The target is a pentapeptide repeat-containing protein from Enterobacterales.

Target sequence: NGAQLSQCNFKGASLKAAQLNQVNASQALFMEADLTGAHCKGSLFDQAIFVGAVLERTDFTGSRFFQSILHQVKASRALFIRCDLTYSDFTAADISMADLRGATISRTRMHRARQENAQFSGRQGILEFDEELLAAEAWSAQRQSRS

Starting minibinder: SSEELLEALEELLEAIDEDDEDEDEEILELLEEIAEIDPDSSNLYRGLREWFEEAVGGGGSSASRSERRERLEVLRTFVRNARRNQKAKEEEEQ

Every structure and binding outcome here comes from prediction, not measurement.

## Variant 1: positions 17 and 47

Serine in place of the binder's Asp17 and glutamine in place of Gly47 greatly reduce predicted binding. Position 17 has no stable contact either way. Gln47 rests on target Leu29, which glycine only grazed, but binder Asn43 loses its backbone hydrogen bond to target Gln7. These small shifts hardly explain the drop. The starting design remains the incumbent.

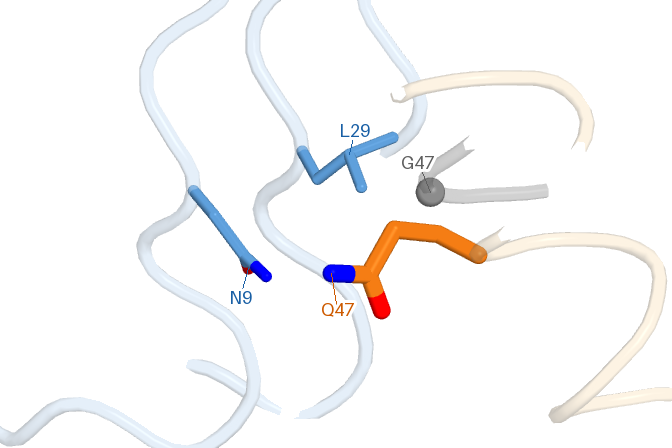
Glutamine (orange) in place of Gly47 (gray), with target Asn9 and Leu29 in blue. Here and below, any dashes link polar atoms that lie close in one sampled model; a bond that most other predictions lack is treated as absent in the text.

## Variant 2: positions 44 and 74

With phenylalanine in place of Leu44 and alanine in place of Val74, predicted binding improves. On helix 3, the ring keeps leucine's contacts and adds packing against target Gln7 and Ile49. On helix 4, alanine largely withdraws from target Val51, Ile69 and His71, while binder Phe78 trades target Ile69 for Gln47. The ring's broader nonpolar face may help, though neither mutation is isolated. Both carry forward.

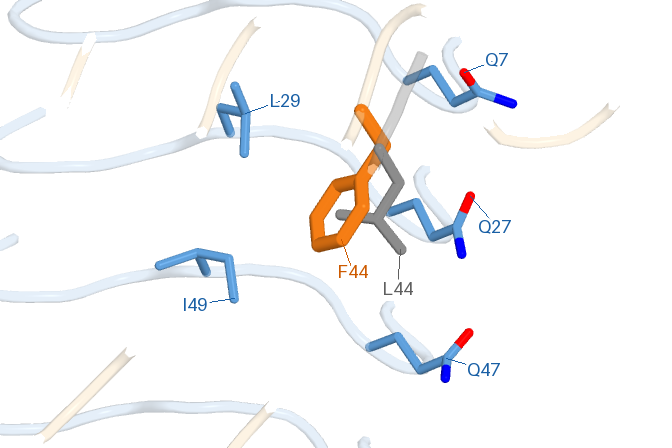
Phenylalanine in place of Leu44, with target Gln7, Gln27, Leu29 and Ile49.

## Variant 3: positions 14 and 73

Isoleucine in place of Glu14 and asparagine in place of Glu73 leave predicted binding essentially unchanged. Position 14 does not engage the target. Asn73 gives up a salt bridge to target Arg112 and most contact with His71, so both seem dispensable. The incumbent stays.

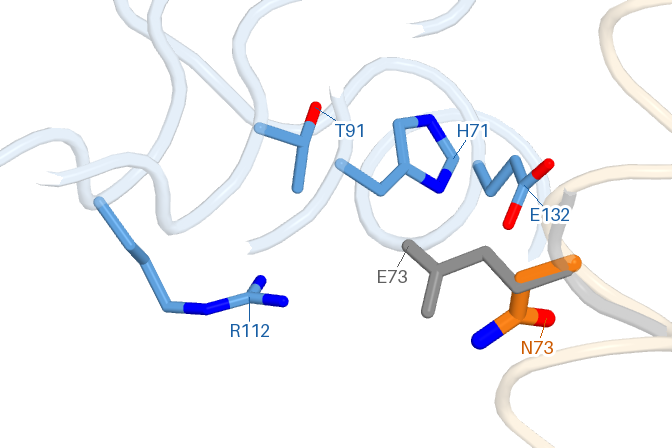
Asparagine in place of Glu73, with target His71 and Arg112.

## Variant 4: positions 44, 51, 73 and 85

This variant puts asparagine in place of Phe44, leucine in place of Trp51, glutamine in place of Glu73 and tyrosine in place of Asn85. Predicted binding is sharply reduced, and the set is discarded. No reliable pose emerges, so blaming the loss of aromatic cover over target Leu29, Met31, Ile49 and Val51 is conjecture.

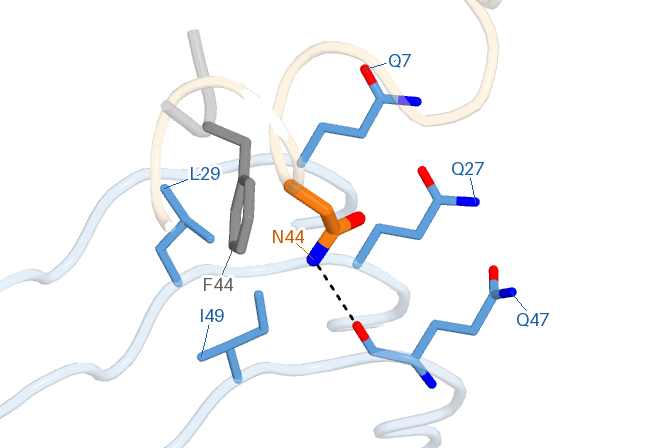
Asparagine in place of Phe44, with target Gln7, Gln27, Leu29 and Ile49.

## Variant 5: positions 41, 48, 80 and 87

Threonine in place of Ser41, alanine in place of both Leu48 and Lys87, and leucine in place of Arg80 reduce predicted binding severely. Thr41 loses the loop's hydrogen bond to target Gln27, and Ala48 no longer brushes target Met31 and Ile49. Either loss could matter, as positions 80 and 87 hold no lasting contact. A new salt bridge from binder Arg71 to target Glu32 does not rescue the variant.

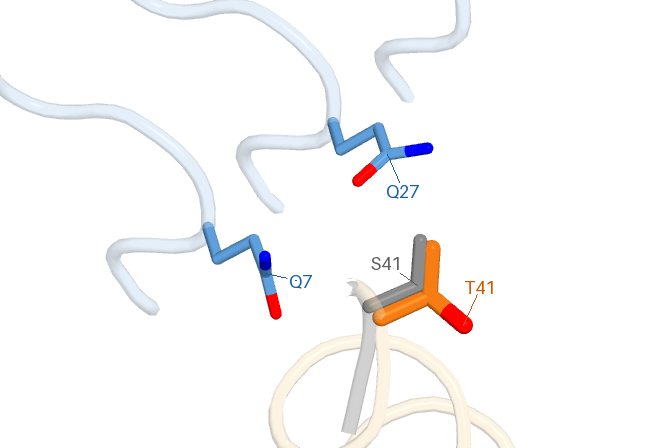
Threonine in place of Ser41, with target Gln7 and Gln27.

## Variant 6: positions 44, 54, 73 and 85

With histidine in place of Phe44, aspartate in place of Glu54, lysine in place of Glu73 and serine in place of Asn85, predicted binding is greatly reduced. Asp54 and Ser85 preserve their polar links. His44 gains hydrogen bonds to the target backbone but leaves target Leu29, while Lys73 brings a positive charge beside target Arg112. Repulsion and poorer packing may both contribute. Nothing is kept.

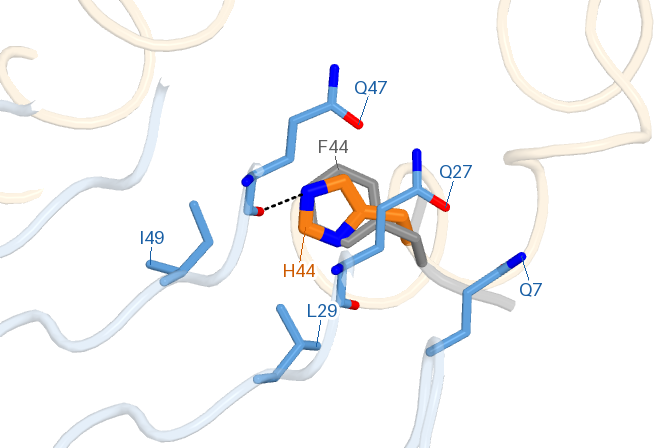
Histidine in place of Phe44, with target Gln27, Leu29, Gln47 and Ile49.

## Variant 7: positions 14 and 81

Asparagine in place of Glu14 and glutamine in place of Asn81 leave predicted binding about level. The longer amide still lies against target Gln67, and position 14 remains unengaged. The incumbent holds.

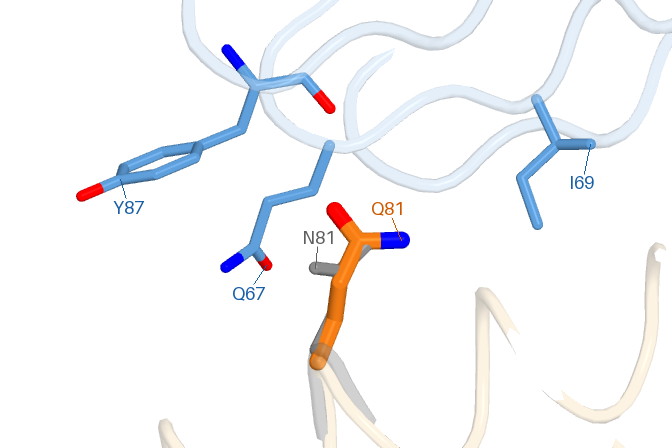
Glutamine in place of Asn81, with target Gln67, Ile69 and Tyr87.

## Variant 8: positions 54 and 83

Here tyrosine stands in place of Glu54 and lysine in place of Arg83, and predicted binding is reduced. Position 83 has no regular partner, so the likely cost is the lost salt bridge from Glu54 to target Lys11, even though binder Trp51 now leans on that lysine. Both mutations are dropped.

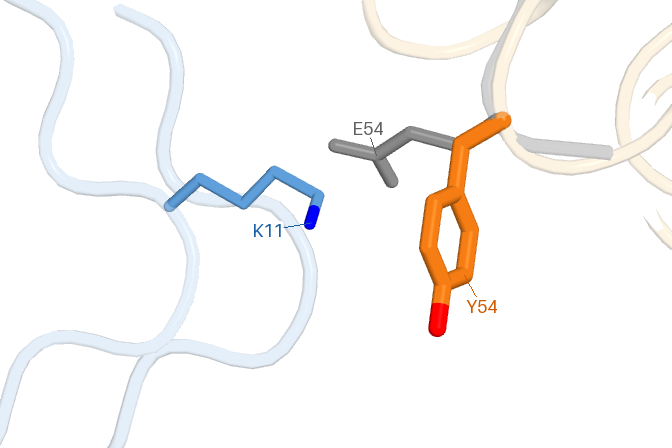
Tyrosine in place of Glu54, with target Lys11.

## Variant 9: positions 14 and 85

With glutamine in place of Glu14 and aspartate in place of Asn85, predicted binding is effectively unchanged. Aspartate, similar in shape to asparagine, keeps the hydrogen bond to target Gln67, and position 14 again finds no partner. Neither is adopted.

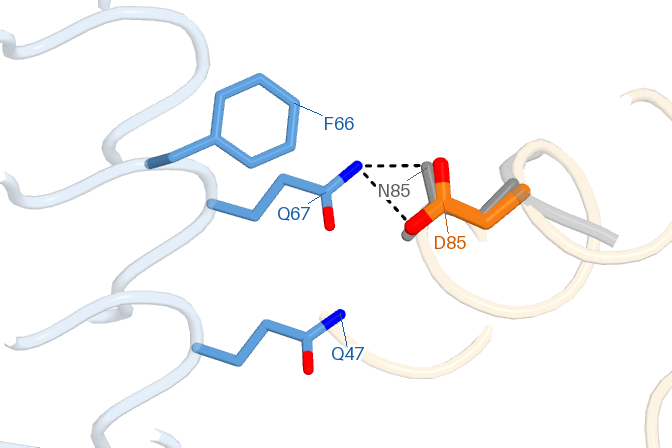
Aspartate in place of Asn85, with target Gln47, Phe66 and Gln67.

## Variant 10: positions 14, 44, 74 and 80

Lysine in place of Glu14, tyrosine in place of Phe44, phenylalanine in place of Ala74 and tryptophan in place of Arg80 reduce predicted binding steeply. The added bulk might crowd the interface, but the binder's placement is too uncertain to tell. The incumbent stands.

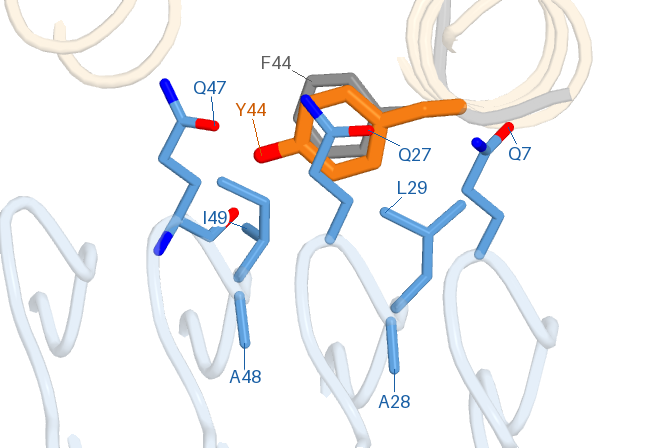
Tyrosine in place of Phe44, overlaid on the earlier design's pose, with target Gln7, Gln27, Leu29 and Ile49.

## Variant 11: positions 54 and 80

Valine in place of Glu54 and isoleucine in place of Arg80 reduce predicted binding. Neither residue at 80 makes a stable contact, while valine cannot pair with target Lys11, again suggesting that this salt bridge matters. The variant is set aside.

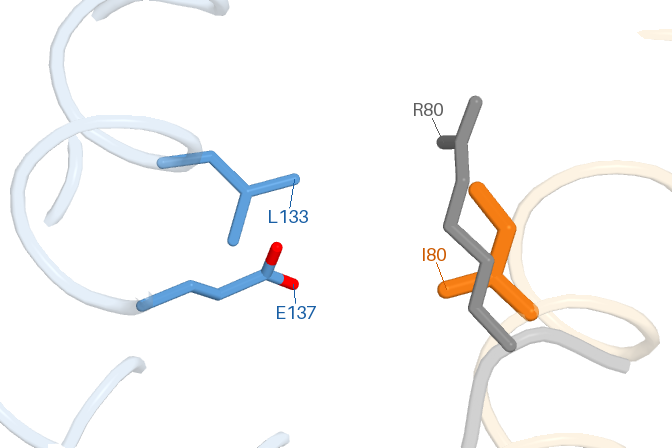
Isoleucine in place of Arg80, with target Leu133 and Glu137.

## Variant 12: positions 19, 45, 73 and 80

The binder takes glycine in place of Asp19, threonine in place of Tyr45, leucine in place of Glu73 and glutamate in place of Arg80. Predicted binding is improved. Glu80 forms a salt bridge with target Arg109, which arginine could not offer. Leu73 leaves target His71 and Arg112 to lie against Glu137. Binder Leu48 now settles on target Ile49, and binder Asn81 hydrogen-bonds to the backbone of target Gln67. Positions 19 and 45 stay unengaged. The new charge pair is a plausible contributor, but the four mutations arrive together, and all enter the incumbent.

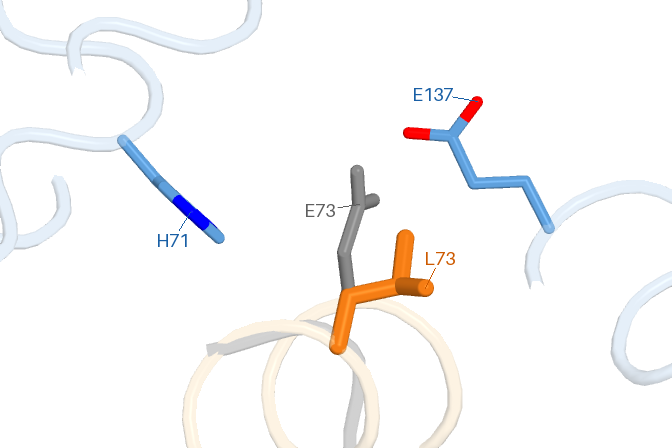
Leucine in place of Glu73, with the old binder overlaid on the new pose beside target His71 and Glu137.

## Variant 13: positions 51, 73, 80 and 84

With leucine in place of Trp51, lysine in place of Leu73, aspartate in place of Glu80 and glycine in place of Arg84, predicted binding is reduced. Leu51 and Asp80 keep their predecessors' partners, but Lys73 approaches the like charge of target Arg112, and Gly84 abandons target Tyr87. The pose also shifts, rearranging hydrogen bonds from binder residues 40, 41 and 43, so no single cause can be assigned. None carries forward.

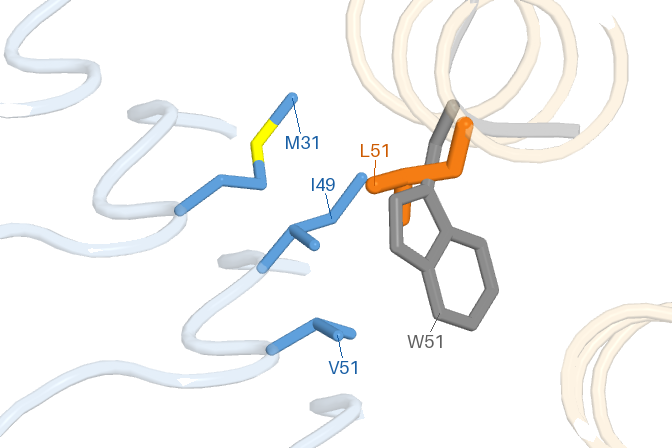
Leucine in place of Trp51, with the old binder overlaid on the new pose beside target Met31, Ile49 and Val51.

## Variant 14: positions 40 and 43

Alanine in place of Asp40 and lysine in place of Asn43 leave predicted binding much the same. Both positions still bond to target Gln7 through their backbones, which probably explains the tolerance. The incumbent is retained.

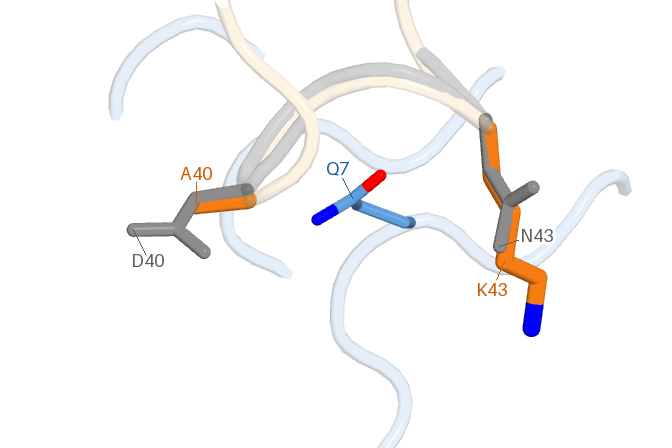
Lysine in place of Asn43 and alanine in place of Asp40, with target Gln7.

## Variant 15: positions 43 and 47

Pairing lysine in place of Asn43 with glutamine in place of Gly47 leaves predicted binding roughly unchanged, and neither is kept. Gln47 gains packing against target Leu29, perhaps offsetting the backbone hydrogen bonds that positions 43 and 44 lose to target Gln7. Despite variant 1, then, this glutamine can be tolerated.

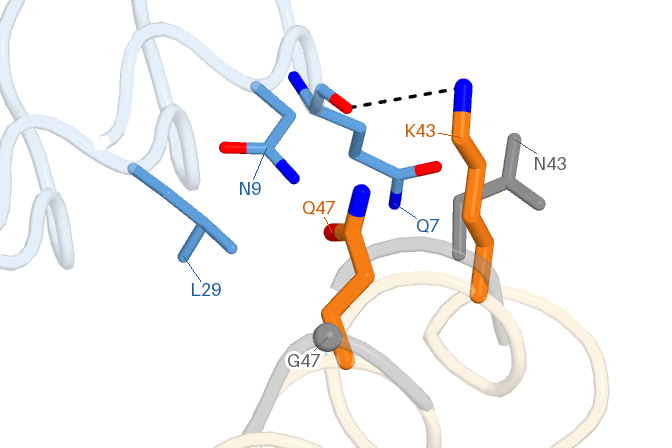
Lysine in place of Asn43 and glutamine in place of Gly47, with target Gln7, Asn9 and Leu29.

## Variant 16: positions 42, 44, 70 and 73

With lysine in place of Ser42, threonine in place of Phe44, isoleucine in place of Glu70 and aspartate in place of Leu73, predicted binding holds about steady. Thr44 loses the ring's packing on target Leu29 and Ile49, but new hydrogen bonds to target Gln7 and the Gln27 backbone may compensate. Lys42 still only skims target Gln7, Ile70 touches target Gln72 without the former hydrogen bond, and Asp73 leaves target Glu137 to graze His71. The incumbent stays.

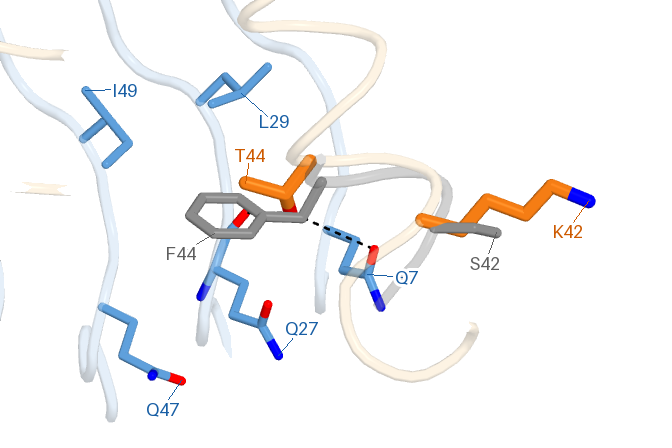
Threonine in place of Phe44 and lysine in place of Ser42, with target Gln7, Gln27, Leu29 and Ile49.

## What this target wants

The best design by predicted binding is variant 12, which includes the mutations of variant 2: SSEELLEALEELLEAIDEGDEDEDEEILELLEEIAEIDPDSSNFTRGLREWFEEAVGGGGSSASRSERRERLLALRTFVENARRNQKAKEEEEQ

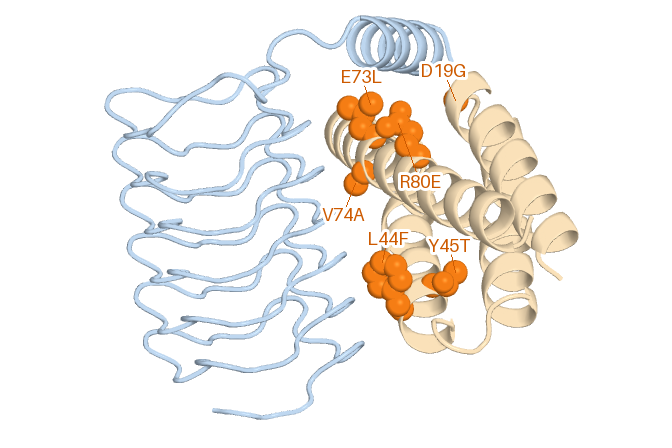
The final complex, with the target pale blue, the binder pale orange and side chains that differ from the start as orange spheres.

The predictions favor nonpolar side chains on binder helix 3, where Phe44, Leu48 and Trp51 cover target Leu29, Met31, Ile49 and Val51, although a hydrogen-bonding threonine at 44 is tolerated in one combination. Nearby, binder Ser41 bonds to target Gln27, while positions 40 and 43 bond through their backbones and accept other side chains.

They also favor glutamate at binder positions 54 and 80, facing target Lys11 and Arg109. Along helix 4, the best design has a small alanine at 74, Thr77 against target Ile69 and Asp89, Arg84 on target Tyr87, and polar residues at 81 and 85 for target Gln67. Binder Glu18 and Asp20 pair with target Arg143, though no mutation tests them.

The predictions argue most clearly against removing the acid at 54. Lysine at 73, combined aromatic bulk at 44, 74 and 80, and losing the rings at 44 and 51 together also look unfavorable, though each appears only alongside other mutations.